Designing a nanobody against a GFA family protein

The target is a GFA family protein from Alphaproteobacteria, or possibly one domain of it: MITGGCLCGALRYRAEGEPKAQGLCHCRNCQRLTGGGHVGWLCFDATAVAVEGPTRAYATTGGSGRTATRFSCPTCHSIVYGTAEVMPGLINLYAGSLDDTAQFKPQIAIFTRSRPAWDDSSRGLTCFETVPSR

The starting binder is a nanobody: QVQLVESGGGSAQPGGSLRLSCAVSGSTFRFNIMGWFRQAPGKQRELVARINTDLNIANYADSVKGRFTISRDNGWNTVYLQSNSLKPEDSAVYYCNVEKLNKYTGEIDEYWGQGTQVTVSS

Predicted structure:
């Protein structure tokens, strides 16, 4: 069981069970949206995650031409989770939004071709220059 | 008190359809997750379909994918299950389930209906 939310507490979630996957994304959109070198994410079935509180959605077109949507708290601007058309039925909880960040155990890193040299967070992970096949 | 009332059950021929409804009353809040479960005699209750109401994203058991569709009323707390291409193995008591996250405690409040029987002739 995993809980988390935004900085100010207005947007909260609870996820049941284990994530389907956990990893880092180094894509440029993730970098620009967060101001860091990557986003940590935990992937769940969307119906395993209850979300409560106000959100503001921001949609972008990724490299595949498909939409990815990030959801933030309209008050504190924390980006808490996202969805993507290429991952139907799934929700990605952003690892920085976890109440207990020790629960984040990344296994893979995606879009490593865009990883900045100063961000060594994907060392030791299974790395993909873009995304895994499938 | 939160009450869930299922309707739309009954008998069907193989290949037929039924539309189940679950009206949720007695609350002033929206539910975060809504779904349908079923239990056949001598079997454990199993998930059929669930929907995340905030994202409007549904997930289904493999046994019903492509045949069943979960949906909800855009207004308030009613959830539906459109059950097409019915098979004798779909015969069961179908239960509505809803969940509310209390964001202050982190606990999930869970509510169940009393069930509606679906019988598909063999």
């Amino acid at each position: 069981m995993i809980t988390g939310g935004c900085l100010c507490g207005a947007l909260r979630y609870r996820a049941e069970g284990e994530p389907k996957a956990q990893g880092l994304c180094h894509c440029r959109n993730c970098q620009r949206l967060t101001g860091g070198g990557h986003v940590g994410w935990l992937c769940f079935d969307a119906t395993a995650v209850a979300v409560e509180g106000p959100t503001r959605a921001y949609a972008t077109t990724g490299g595949s031409g498909r939409t990815a949507t990030r959801f933030s708290c309209p008050t504190c601007h924390s980006i808490v989770y996202g969805t993507a058309e290429v991952m139907p039925g799934l929700i990605n909880l952003y690892a920085g939004s976890l109440d207990d960040t020790a629960q984040f155990k990344p296994q893979i890193a995606i879009f490593t071709r865009s990883r900045p040299a100063w961000d060594d967070s994907s060392r030791g992970l299974t790395c993909f220059e873009t995304v895994p096949s499938r | 008190q939160v009450q869930l009332v299922e309707s739309g059950g009954g008998s069907a021929q193989p290949g037929g359809s039924l539309r189940l409804s679950c009206a949720v009353s007695g609350s002033t809040f929206r539910f975060n997750i809504m779904g349908w479960f079923r239990q056949a005699p001598g079997k454990q209750r199993e998930l059929v379909a669930r929907i995340n109401t905030d994202l409007n994203i549904a997930n289904y058991a493999d046994s019903v994918k492509g045949r069943f569709t979960i949906s909800r009323d855009n207004g308030w707390n009613t959830v539906y299950l459109q059950s097409n291409s019915l098979k004798p193995e779909d015969s069961a008591v179908y239960y509505c389930n809803v969940e509310k996250l209390n964001k202050y405690t982190g606990e999930i409040d869970e509510y169940w209906g009393q069930g509606t029987q679906v019988t598909v002739s063999s």

Residues are numbered sequentially along each chain, not by an antibody scheme. The binder's CDR1 and CDR2 loops meet target Ala46 and Thr47 in a short helix, the following strand from Val49 to Glu52, and a patch around Phe71 and Ile91. CDR3 lies across the target strands that carry Arg12, Arg14 and Glu52. All structures and binding changes here are a computational model's predictions, not experimental observations.

The first candidate changes binder isoleucine 33 to phenylalanine, in CDR1, where the isoleucine rests against target Thr47 and Ala50. It comes out far behind the starting design in the prediction. No reliable binding pose emerges, perhaps because the ring is too bulky for this spot.

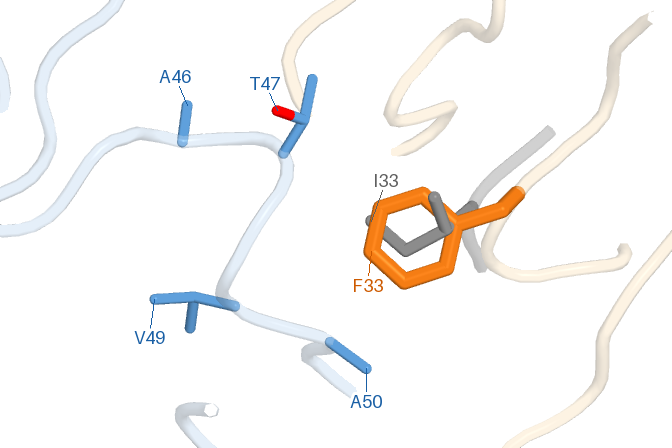
Isoleucine 33 to phenylalanine near target Thr47 and Ala50, with the old side chain gray, the new one orange and target residues blue. Here and below, any dashes link polar atoms that lie close in one sampled model; the discussion ignores those that don't recur across predictions.

In CDR2, the next mutation is arginine 50 to phenylalanine. The arginine lies against target Thr47 and hydrogen bonds to its backbone. By the score this candidate is far inferior, and its placement is uncertain. A rigid, nonpolar ring probably suits this helix less well than a flexible, charged chain.

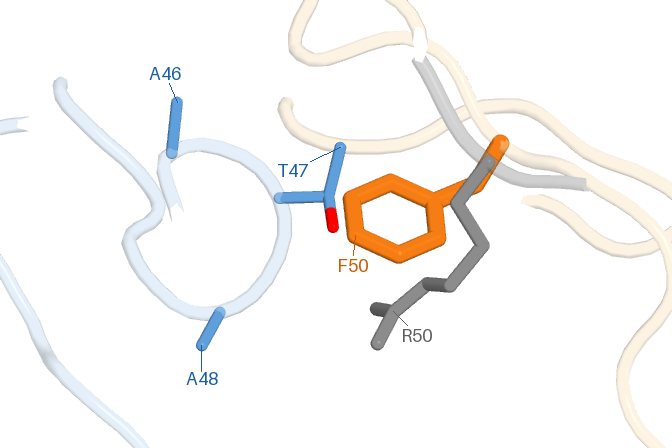
Arginine 50 to phenylalanine, overlaid on the earlier design's pose, with target Ala46, Thr47 and Ala48.

Two CDR3 mutations come together: lysine 103 to leucine and glutamate 107 to aspartate. The lysine hydrogen bonds to the backbone of target Ala10 and touches Arg12 and Glu52, while the glutamate forms a salt bridge with target Arg14. The pair falls far behind in the prediction, with no dependable pose. Leucine has no amine and aspartate has less reach, so either could be responsible.

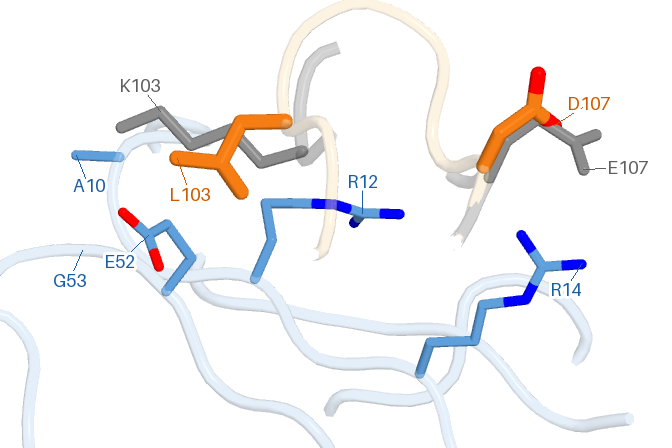
Lysine 103 to leucine and glutamate 107 to aspartate, with target Ala10, Arg12, Arg14 and Glu52.

Isoleucine 57 to alanine shortens a CDR2 side chain that sits against target Ala46 and Gly89. The candidate comes out about level with the start and is not carried forward. Alanine only grazes those residues and Thr47, which suggests that the isoleucine's packing adds little.

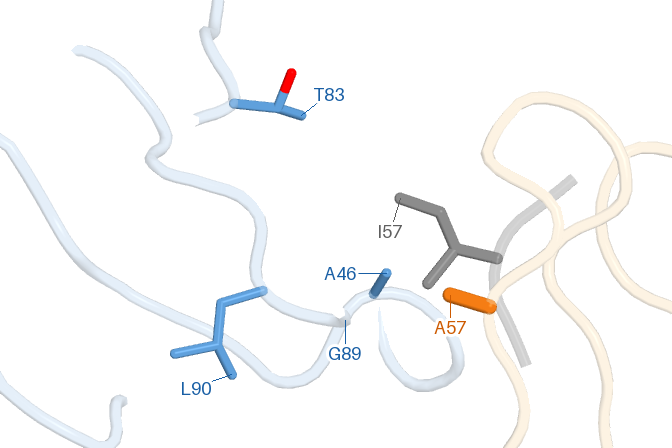
Isoleucine 57 to alanine, with target Ala46, Thr83, Gly89 and Leu90.

Isoleucine 33 to proline returns to the CDR1 contact with target Thr47 and Ala50. The result is greatly inferior by the score, and the model cannot place the binder with confidence. Proline may distort the backbone. Taken with phenylalanine, it suggests that this position is sensitive to shape.

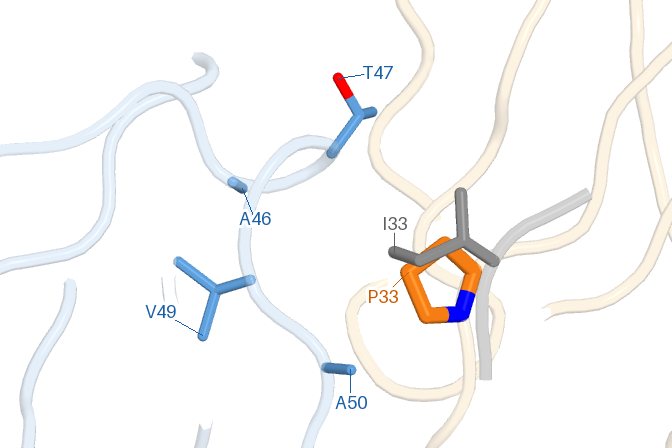
Isoleucine 33 to proline, with target Ala46, Thr47, Val49 and Ala50.

Another candidate combines asparagine 32 to valine in CDR1 with lysine 100 to serine in CDR3. The asparagine touches target Ala50 and hydrogen bonds to Glu52 and the Val51 backbone, and the lysine forms a salt bridge with Glu52. The prediction puts this candidate far behind. Valine keeps only the Ala50 contact, and serine has no lasting partner. Elsewhere, binder Arg30 picks up target Val51 and Glu52, and binder Asp54 hydrogen bonds to target Tyr81. These apparently cannot replace the lost polar bonds, though the cost of each mutation is not separable here.

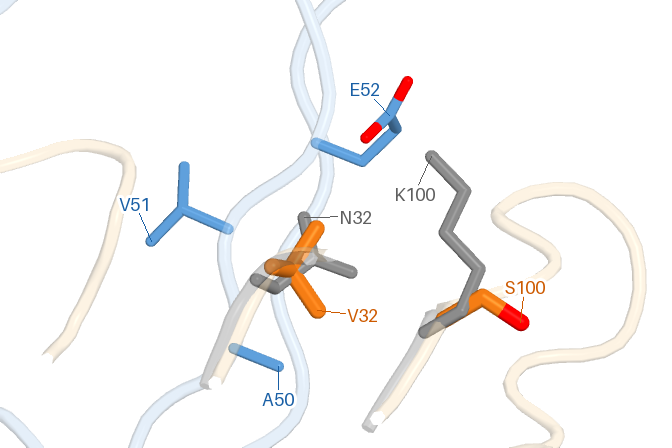
Asparagine 32 to valine and lysine 100 to serine, with target Ala50, Val51 and Glu52.

Arginine 50 to lysine again alters the residue that touches target Thr47 and bonds to its backbone. By the score it is roughly even, so the start remains the best design so far. Lysine keeps the packing without the hydrogen bond. Set beside phenylalanine, this implies that a flexible, positive chain matters more than that particular bond.

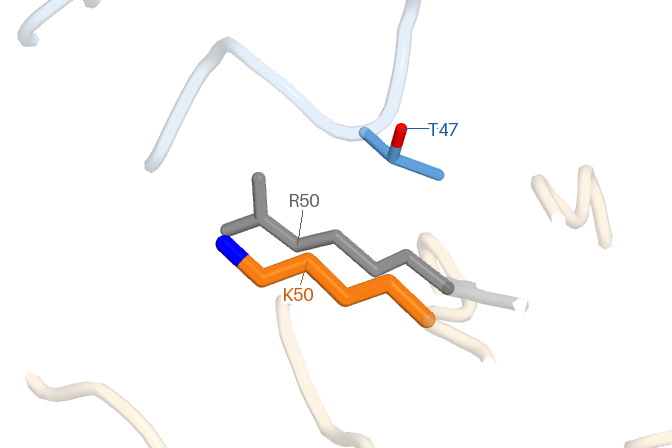
Arginine 50 to lysine beside target Thr47.

Also in CDR2 is asparagine 52 to tyrosine. The binder's asparagine nestles against target Ala46 and Thr47 and hydrogen bonds to the backbone of Ala46 and Val49. This candidate lands far behind in the prediction and has no convincing pose. A small amide can approach the target backbone closely, where tyrosine probably cannot fit.

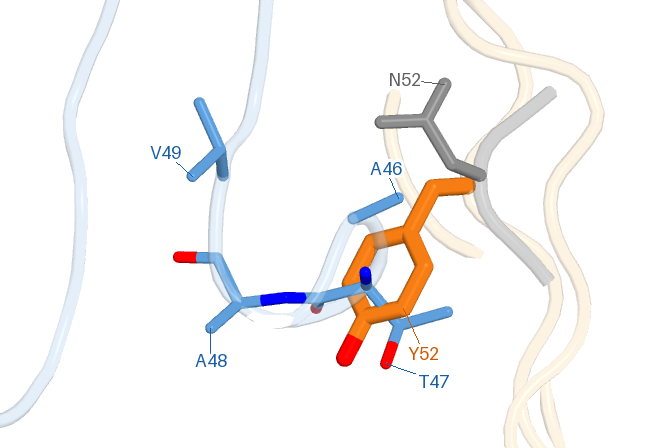
Asparagine 52 to tyrosine, overlaid on the earlier design's pose, with target Ala46 through Val49.

Leucine 101 to histidine changes a CDR3 residue that lies across target Tyr13, Arg14, Ala50 and Glu52. It proves far inferior by the score, leaving the binding geometry unresolved. Even charged residues offer nonpolar surface along their carbon chains, and a polar imidazole may cover that surface poorly.

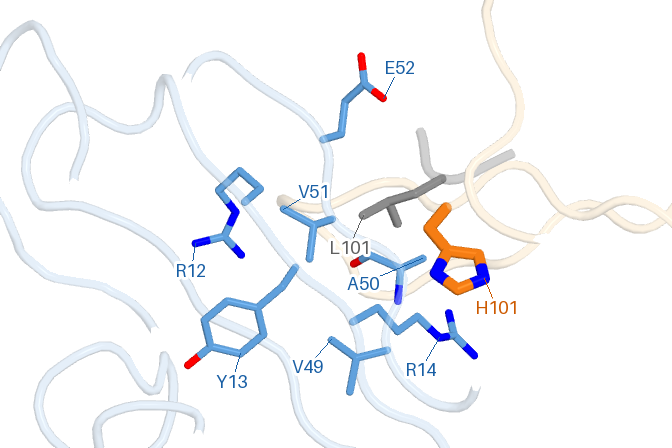
Leucine 101 to histidine, overlaid on the earlier design's pose, with target Tyr13, Arg14, Ala50 and Glu52.

Lysine 103 to serine changes, on its own, the residue that reaches the backbone of target Ala10 alongside Arg12 and Glu52. It comes out far behind in the prediction, without a trustworthy pose. Serine is polar but short. Both length and the terminal amine seem to matter, which could also explain the earlier candidate with leucine here.

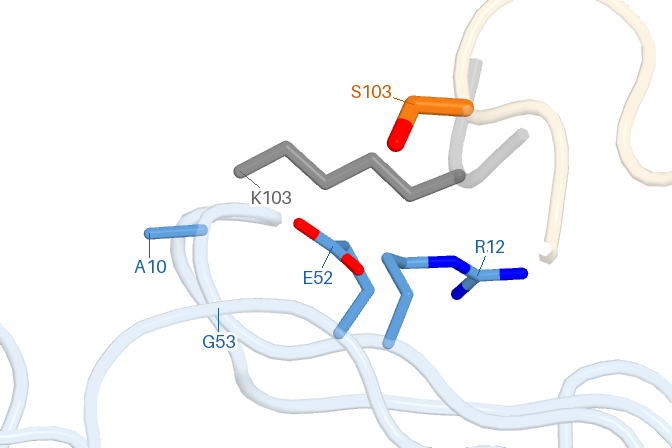
Lysine 103 to serine, with target Ala10, Arg12, Glu52 and Gly53.

Further along CDR3 comes glycine 106 to asparagine. The glycine hydrogen bonds through its backbone to target Arg14. This candidate comes out ahead in the prediction and becomes the best design so far. Asparagine keeps the backbone bond, touches target Thr3 and hydrogen bonds to Arg12. The gain likely comes from adding contacts while preserving the existing one.

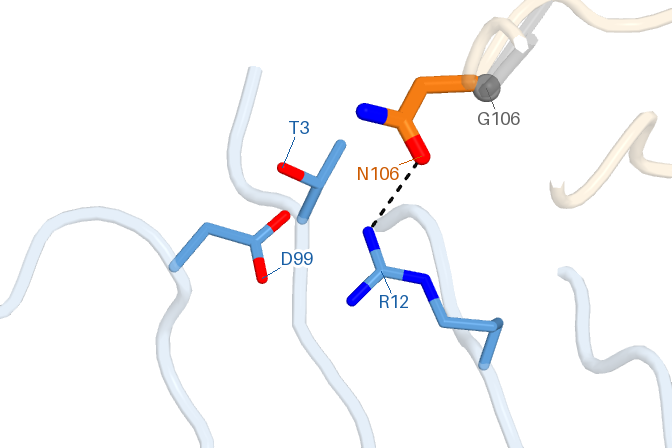
Glycine 106 to asparagine, with target Thr3, Arg12 and Asp99.

With Asn106 carried forward, lysine 100 to asparagine replaces the salt bridge partner of target Glu52. The candidate is inferior by the score to the best design so far. Asparagine only brushes Glu52, presumably lacking the reach and charge to pair with it. The same loss may have contributed when serine stood here.

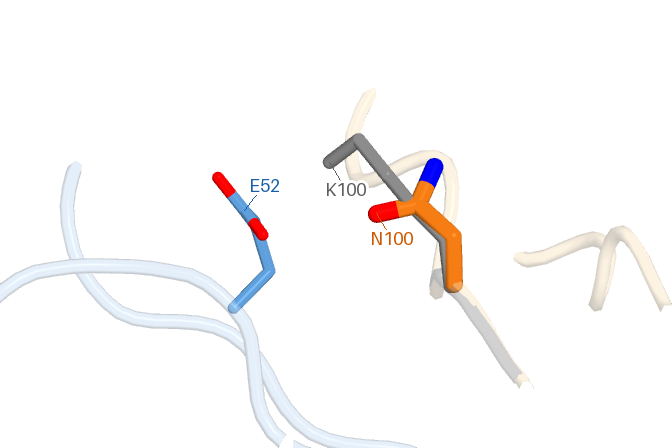
Lysine 100 to asparagine beside target Glu52.

Isoleucine 57 to proline revisits the CDR2 contact with target Ala46 and Gly89. In the prediction it drops far behind, and no clear pose is found. Since alanine is tolerated, the likelier cause is proline's restricted backbone and missing amide hydrogen rather than lost packing.

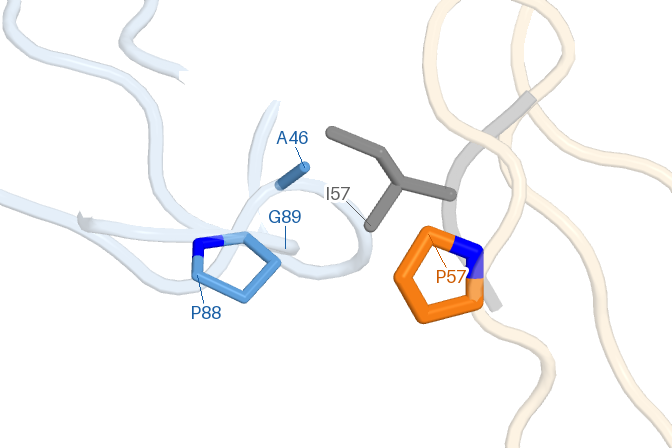
Isoleucine 57 to proline, with target Ala46, Pro88 and Gly89.

Next is leucine 101 to phenylalanine. In the best design so far, the leucine touches target Arg12, Tyr13, Arg14, Ala50 and Glu52. The candidate is superior by the score, and the mutation is kept. Phenylalanine meets the same residues, so its partners alone do not explain the gain. A broad, nonpolar ring may cover them better than leucine or the polar histidine. Other contacts shift as well. Binder Asn32 gains a hydrogen bond to target Glu52 but loses its bond to Val49 and its packing against Val51. Binder Asn52 bonds to the target's Val49 backbone, binder Leu55 reaches Ile91, and binder Arg30 releases Gly53.

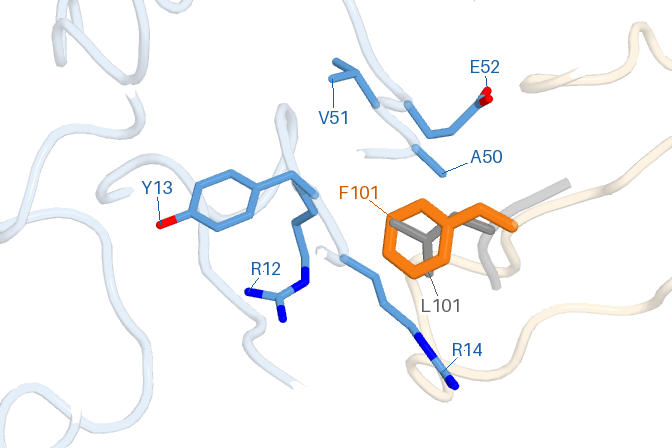
Leucine 101 to phenylalanine, with target Arg12, Tyr13, Arg14, Ala50 and Glu52.

On that design, aspartate 54 to alanine in CDR2 is paired with glutamate 99 to tryptophan in CDR3. The aspartate leans on target Val51, while the glutamate makes no consistent target contact. The pair comes out ahead in the prediction, and both are kept. Alanine still touches Val51, and tryptophan lies against target Glu16. Binder Ile108 also meets Glu16, and binder Leu55 adds target Tyr81. Added packing or reduced negative charge near the target's glutamates could help, but neither mutation can be credited alone.

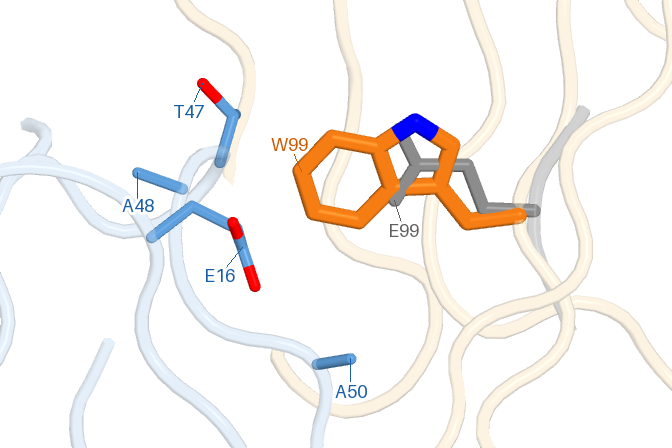
Glutamate 99 to tryptophan, with target Glu16, Thr47, Ala48 and Ala50.

The best design overall carries Ala54, Trp99, Phe101 and Asn106. It comes out far ahead of the start in the prediction, with a confidently modelled interface.

Its sequence is: QVQLVESGGGSAQPGGSLRLSCAVSGSTFRFNIMGWFRQAPGKQRELVARINTALNIANYADSVKGRFTISRDNGWNTVYLQSNSLKPEDSAVYYCNVWKFNKYTNEIDEYWGQGTQVTVSS

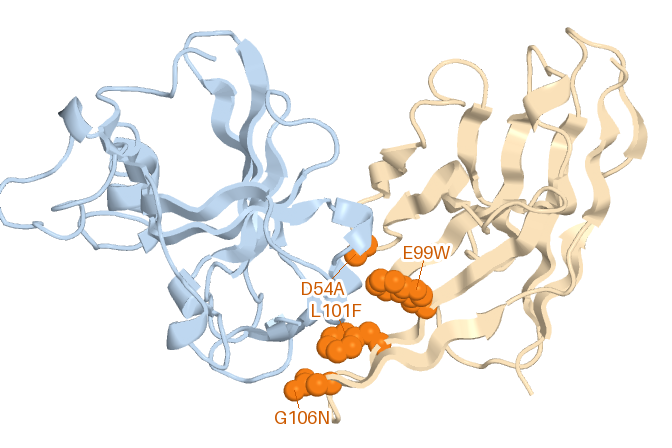
The whole final complex, with the target pale blue, the binder pale orange and side chains that differ from the start as orange spheres.

Against this target, the predictions favor small amides at binder positions 32 and 52 to bond with the target backbone, isoleucine at 33, and arginine or lysine at 50 beside target Thr47. Binder Leu55 covers the patch around target Phe71, although no candidate tests it. In CDR3 they favor lysines at 100 and 103, reaching target Glu52 and Ala10, a nonpolar ring at 101, and asparagine at 106 beside target Arg12. Alanine at 54 and tryptophan at 99 are favored as a pair, and position 57 accepts isoleucine or alanine. The predictions argue against aromatic rings at 33, 50 and 52, proline at 33 and 57, histidine at 101, and shorter, neutral replacements for either interface lysine.